# Side-chain changes in a minibinder against a WGR domain

The surface covered by this binder, on the WGR domain-containing protein from Cognatishimia, spans several strands, an adjacent helix and nearby loops. It presents a mixture of nonpolar, polar and charged side chains.

Target sequence: MAVCLLYQRRKARRPRFYRVEIAYDLFDNVAVLSEWGIAGGKASEARTTFSNLREASLEADRRRRRAQRKGYARFDRAVALI

Starting minibinder, 63 residues: SKIITLKEILEKYPDIPDSIELVIQLAITEIEAHGGSESSPEVKEAITIAFELFNEWLDKINN

The predicted pose of the binder on its target:
């Protein structure tokens, strides 16, 4: 499985997160899982299954780009710059 | 080996699109989960798609 995790900073509050995961399931399909909410709180989720990895990667990228347009950014990239 | 090459791609191209990086990371984790073996269908597919996406992107930025 592979994961992209994004955060949206909020003044004086816990950040929002947006998580996108790609993983093979038990039937050799590829799942794209999204999870989002306030960090440490309850999360909403969505799951979509594809017959091939290429289609799954396109959907995962679409979800990531939408999150970035809403002001989410990768936490691991920000940490790596330090 | 394929895992070494995939890791070098991530190091050499920090501006690689996240969707391609996700597939490269998936290929790496699948190889490691299979003890370095590239024989399983999931590992083979992940490796194949990772290199296809990378080469397509590399052609676009070098064109």
């Amino acid at each position: 499985m592979a994961v992209c995790l994004l955060y949206q900073r909020r003044k004086a509050r816990r950040p929002r997160f947006y998580r996108v995961e790609i993983a093979y399931d038990l039937f050799d399909n590829v799942a794209v899982l999204s999870e989002w909410g306030i960090a440490g709180g309850k999360a909403s989720e969505a799951r979509t299954t594809f017959s091939n990895l290429r289609e799954a990667s396109l959907e995962a990228d679409r979800r990531r780009r939408r999150a970035q347009r809403k002001g989410y950014a990768r936490f691991d990239r920000a940490v790596a710059l330090i | 080996s394929k895992i070494i090459t995939l890791k070098e791609i991530l190091e050499k191209y920090p501006d690689i699109p996240d969707s391609i990086e996700l597939v490269i990371q998936l290929a790496i984790t699948e190889i490691e989960a299979h003890g370095g073996s590239e024989s399983s269908p999931e590992v083979k597919e992940a490796i194949t798609i990772a290199f296809e996406l990378f080469n397509e992107w590399l052609d676009k930025i070098n064109n």

All structures and binding outcomes here were computed, and none came from an experiment. Each step mutated the baseline, the best design up to that point, and was compared with it.

## Step 1: S19H

S19, in binder helix 2, had no assignable contacts because the starting design could not be placed reliably on the target. Histidine was predicted to improve binding greatly and entered the baseline. It rested against target D61, suggesting that the larger polar side chain helped anchor the binder.

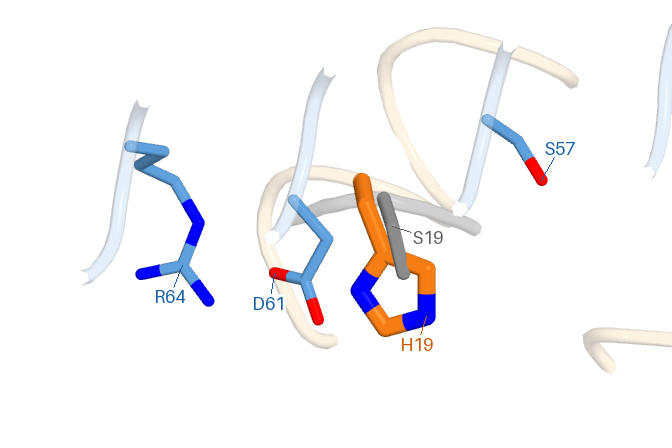
S19H, with the old side chain in gray, the new one in orange and target S57, D61 and R64 in blue. Throughout, dashed lines are the polar contacts of just the one model drawn; the description keeps to bonds found in a majority of the models.

## Step 2: E45V

E45, in binder helix 3, hydrogen-bonded to target Y24 and the backbone of target L53, and also lay against L53. With valine, the modelled interaction got weaker. Short and unable to form side-chain hydrogen bonds, valine kept no stable target contact, which probably explains the loss.

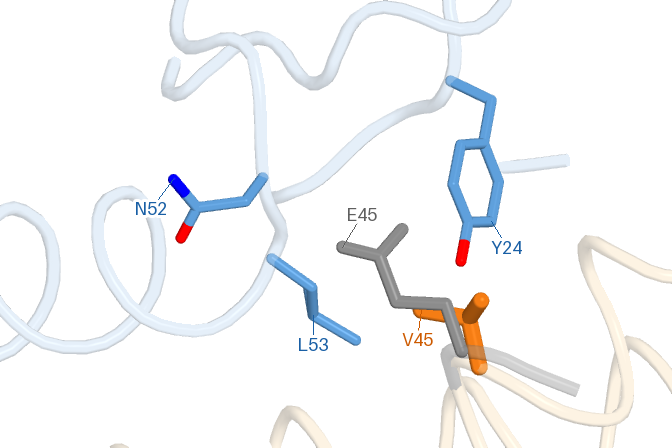
E45V beside target Y24, N52 and L53.

## Step 3: L22I+T29D

In binder helix 2, L22 sat against target A2, V3, C4 and I22, while T29 hydrogen-bonded to the backbone of target M1. The pair came out far behind in the prediction, with no dependable binding arrangement. Either isoleucine's different branching or aspartate's charge could have been responsible.

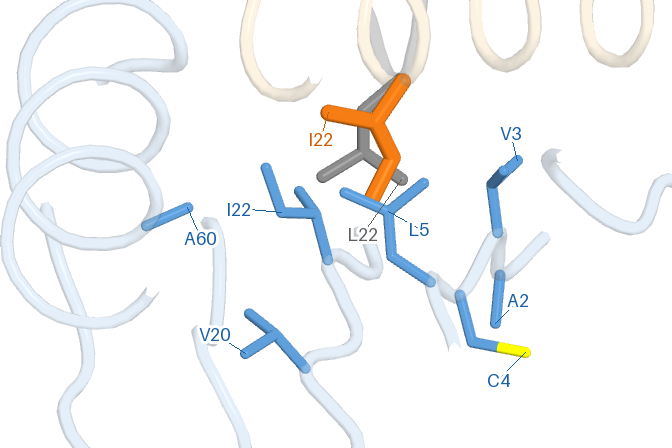
L22I among target residues including A2, V3, C4 and I22.

## Step 4: L26R+E45W

L26, in binder helix 2, touched target M1, Y24 and L53, and binder E45 bonded to the latter two. The predicted effect was strongly negative, and the binder's placement became uncertain. A charge in a nonpolar patch and a bulky ring replacing a hydrogen-bond acceptor were both plausible causes.

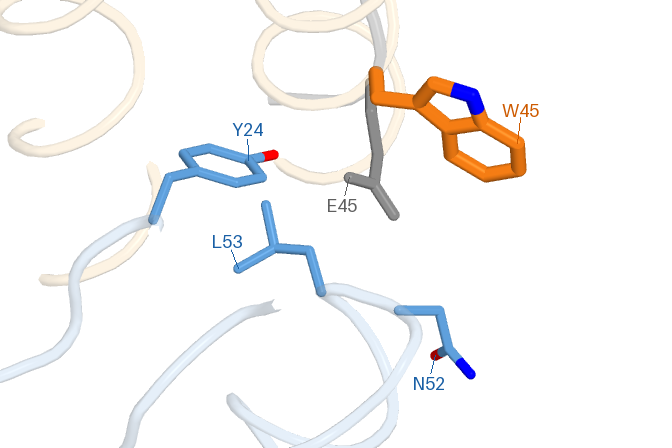
E45W laid onto the earlier design's pose, near target Y24, N52 and L53.

## Step 5: E21Y+E45W

E21, in binder helix 2, formed salt bridges with target R74 and R77 and touched L81, while binder E45 held target Y24 and L53. These mutations were predicted to impair binding severely. No reliable complex emerged, perhaps because the aromatic rings could not replace the carboxylates' interactions.

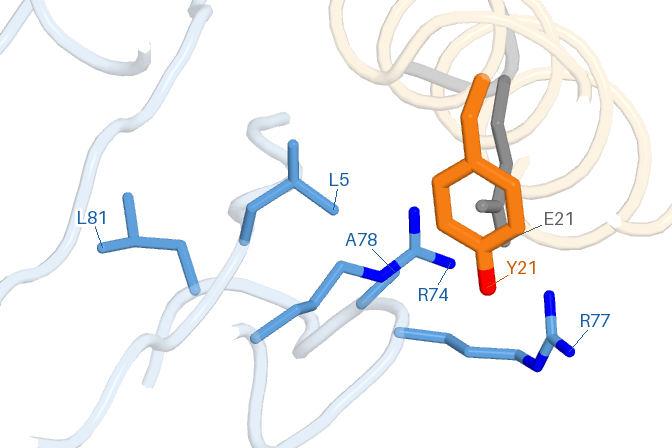
E21Y near target R74, R77 and L81.

## Step 6: Q25R

Q25, in binder helix 2, leaned on target L81. With arginine the modelled interaction got much stronger, and the mutation was carried forward. R25 lay against target V3, while binder D18 gained contacts with target L5 and Y7 but lost its salt bridge to R64. Arginine formed no salt bridge itself, so the benefit may have come from packing and a resettling of the helix.

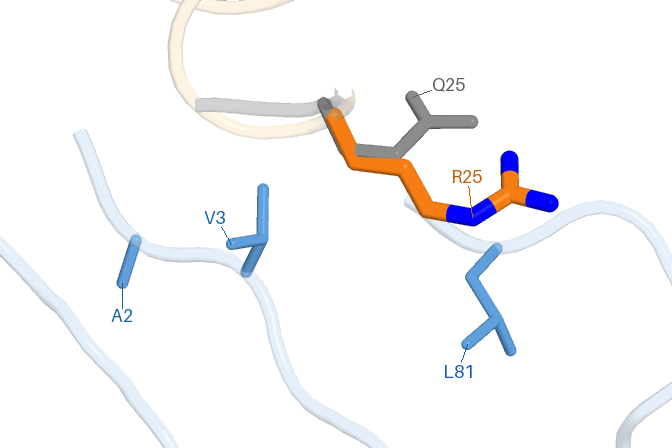
Q25R with target A2, V3 and L81.

## Step 7: E45L

Binder E45 still touched and hydrogen-bonded to target Y24 and L53. Leucine came out far behind in the prediction. It found no lasting partner, and binder H19 lost a hydrogen bond to target D61. Nonpolar bulk apparently could not substitute for glutamate's bonding, even beside hydrophobic neighbours.

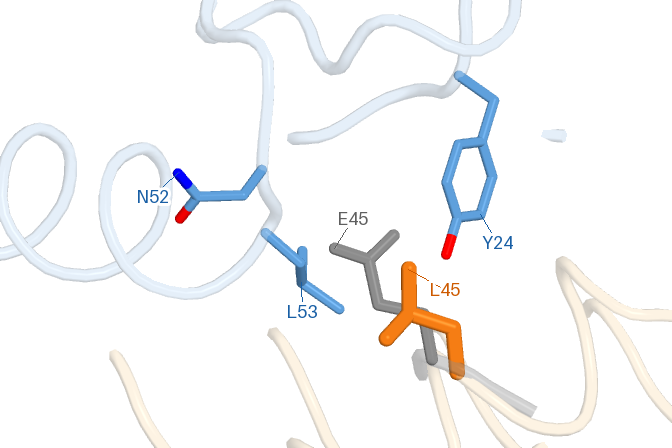
E45L beside target Y24, N52 and L53.

## Step 8: E56D

E56, in binder helix 3, made a salt bridge with target R54. Shortening it had a large negative predicted effect. Aspartate kept the charge but no longer held the target, suggesting that glutamate's extra methylene supplied necessary reach.

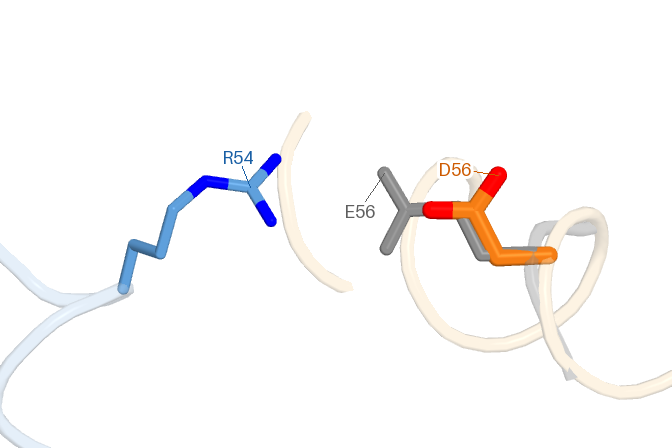
E56D with target R54.

## Step 9: E45Y+E56Y

Binder E45 engaged target Y24 and L53, and binder E56 paired with target R54. With two tyrosines, the modelled interaction got much weaker. Y45 touched target N52 and L53 and retained the backbone hydrogen bond, but lost Y24, while Y56 had no consistent contact. Either missing interaction could have mattered.

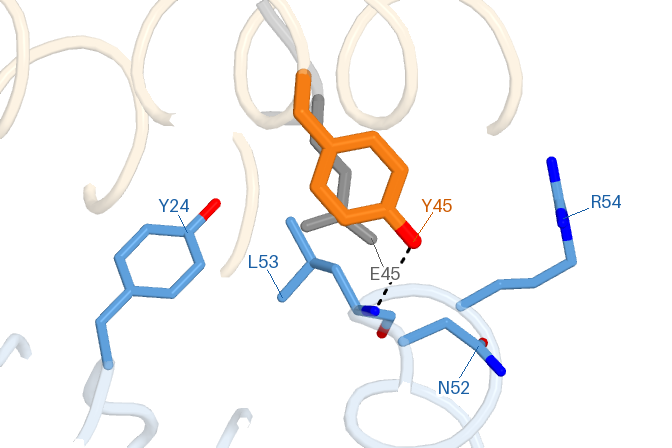
E45Y near target Y24, N52, L53 and R54.

## Step 10: A46W

A46, in binder helix 3, only grazed target Y24 and L53. Tryptophan was predicted to impair binding greatly, leaving no trustworthy placement. Alanine probably occupied a space too tight for an indole ring, so light contact need not mean spare room.

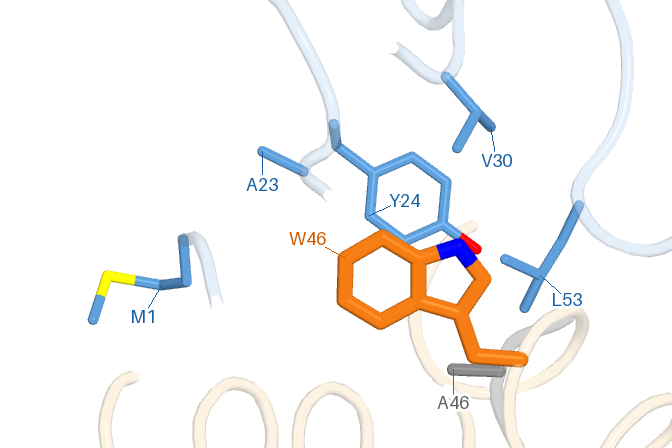
A46W laid onto the earlier design's pose, near target M1, Y24 and L53.

## Step 11: L22Q

Binder L22 nestled against target V3, C4, L5 and I22. The predicted effect of glutamine was strongly negative, and the complex became poorly defined. A polar amide was probably costly to bury against these nonpolar strand residues.

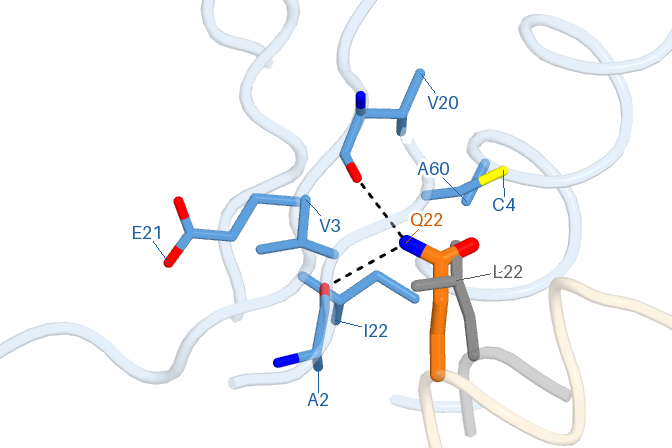
L22Q among target V3, C4, V20 and I22.

## Step 12: L22F

Phenylalanine replaced the same binder leucine, which covered target V3, C4, L5 and I22. It came out far behind in the prediction, without a settled binding arrangement. Since phenylalanine is also hydrophobic, the site appeared to select for size and shape as well.

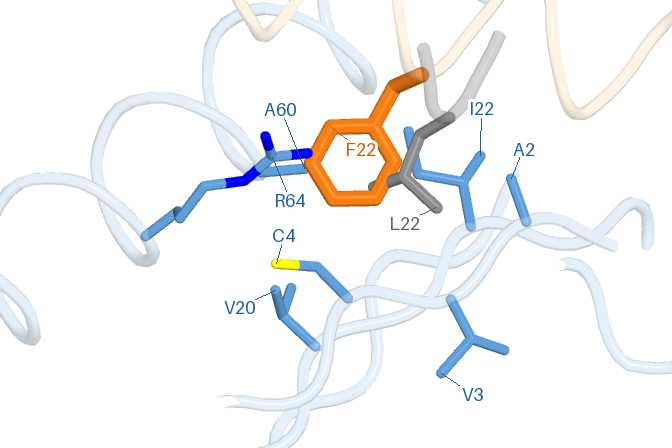
L22F among target V3, C4, I22 and A60.

## Step 13: H19Q+E52D

Binder H19 touched target S57 and hydrogen-bonded to D61, while E52, in binder helix 3, formed a salt bridge with target R54. The modelled interaction got much weaker. Q19 moved its hydrogen bond to target S57, and D52 kept the bridge. Binder V23 and A33 lost their packing, and binder R25 approached the like-charged target R74, so a wider shift may have been responsible.

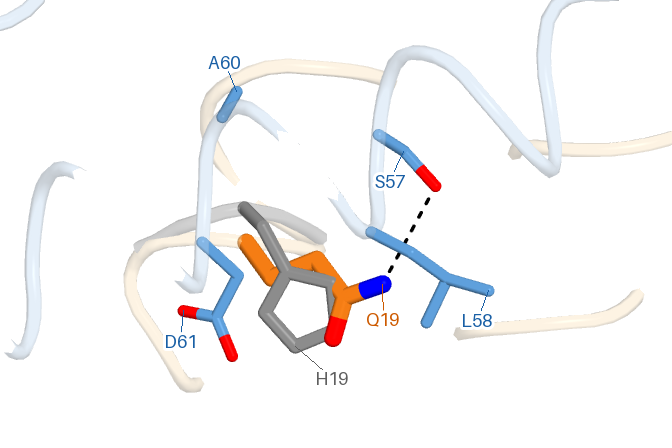
H19Q with target S57, L58, A60 and D61.

## Step 14: E42T

E42, in binder helix 3, contacted target Y24 through packing and a backbone hydrogen bond, but lay near the negatively charged target D28. Threonine came out ahead in the prediction and joined the baseline. It preserved both Y24 interactions and settled against D28, probably relieving charge repulsion.

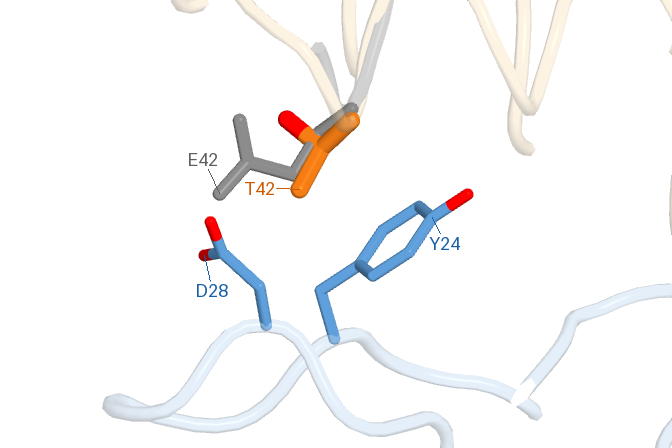
E42T beside target Y24 and D28.

## Step 15: T29A+I49T

Binder T29 touched target M1 and V3, and I49, in binder helix 3, touched target L53 and R54. The predicted effect was positive, and both mutations were kept. A29 retained only M1, T49 retained both partners, and binder L26 gained contact with target M1. Smaller side chains may have allowed a closer fit, though neither mutation could be credited separately.

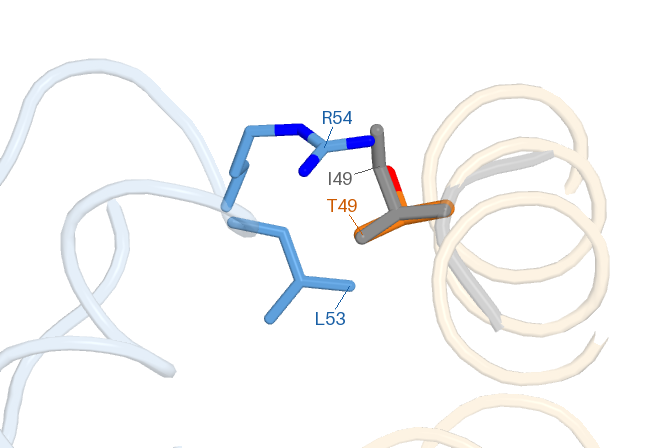
I49T beside target L53 and R54.

## Step 16: D18H+E52A

D18, in binder helix 2, touched target L5 and R64, hydrogen-bonded to Y7 and formed a salt bridge with R74. Binder E52 paired with target R54. Predicted binding was essentially unchanged, so the baseline stayed. Both salt bridges disappeared, but H18 lay against target L5, Y7 and R74 and hydrogen-bonded to Y7 and R77. Gains may have offset losses.

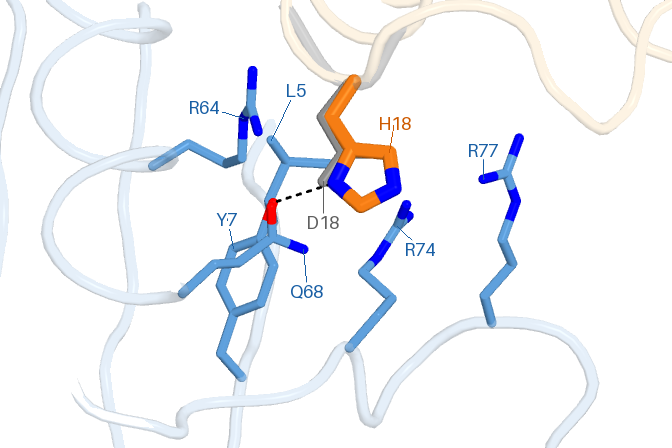
D18H among target L5, Y7, R64, R74 and R77.

## Step 17: H19Q

Binder H19, which contacted target S57 and D61, was now mutated alone. The variant came out about level in the prediction and was not kept. Glutamine touched both residues and hydrogen-bonded to S57 instead of D61, apparently a fair exchange. This pointed to E52D, or the combination, as the problem in step 13, although the baseline had since changed.

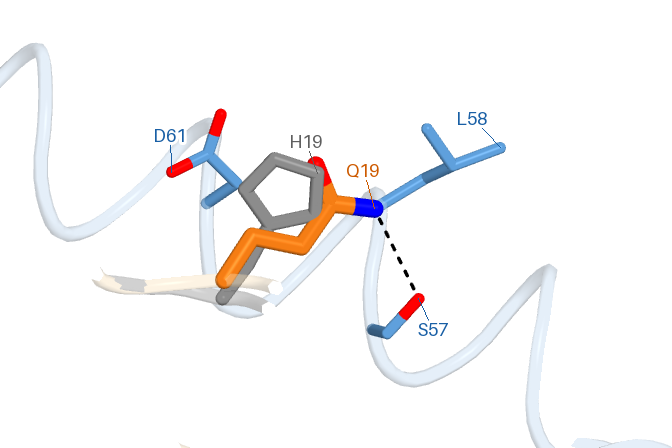
H19Q with target S57, L58 and D61.

## Step 18: L26Y

Binder L26 was surrounded by target M1, V3, I22, Y24 and L53. Tyrosine was predicted to impair binding sharply. It touched target I22, A23 and Y24 and hydrogen-bonded to the Y24 backbone, but gave up M1, V3 and L53. The new bond apparently could not repay the lost nonpolar packing.

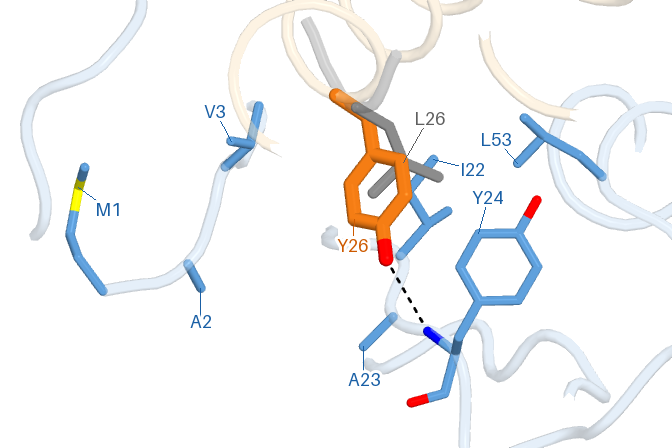
L26Y among target M1, V3, I22, A23, Y24 and L53.

## Step 19: T49S

Binder T49 rested on target L53 and R54. The predicted effect of serine was roughly neutral, and threonine stayed. S49 touched only L53, suggesting that the methyl group and the R54 contact contributed little.

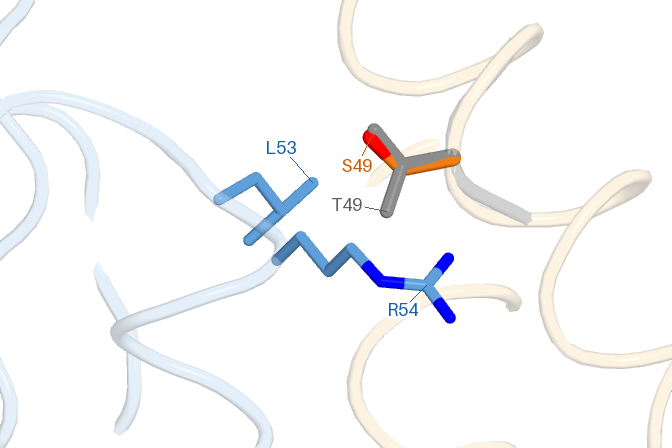
T49S beside target L53 and R54.

## The final design: S19H+Q25R+T29A+E42T+I49T

The best design was the baseline set in step 15. It came out far ahead of the start in the prediction, with a confidently modelled interface.

Final sequence: SKIITLKEILEKYPDIPDHIELVIRLAIAEIEAHGGSESSPTVKEAITTAFELFNEWLDKINN

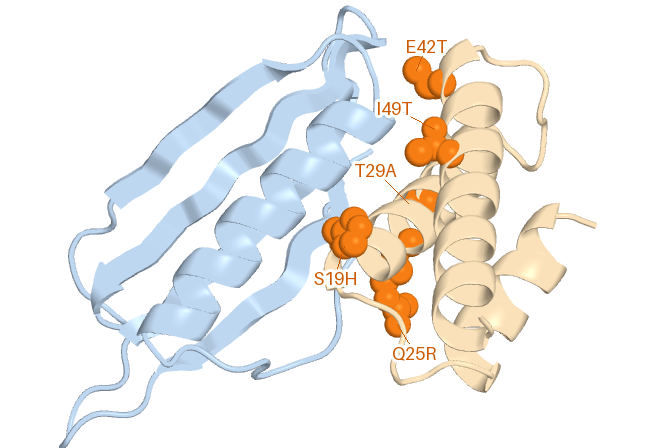
The final complex, with the target in pale blue, the binder in pale orange and side chains that differ from the start as orange spheres.

## What this target wants from a binder

The predictions favored a nonpolar centre on binder helix 2, with L22 and L26 fitted against the target's strands. Around it, they favored histidine or glutamine at binder position 19, facing target S57 and D61, and arginine at position 25, against target V3. Binder D18 and E21 paired with target R74, although D18H+E52A was tolerated.

On binder helix 3, they favored glutamate at 45 to bond with target Y24 and the L53 backbone, glutamate at 56 to reach target R54, and neutral threonine at 42 beside target D28. Small side chains suited binder positions 29, 46 and 49.

The predictions argued against polar or aromatic replacements for the central leucines, bulk at binder position 46, a negative charge beside target D28, and any loss of the reach or hydrogen bonding supplied by binder E45 and E56.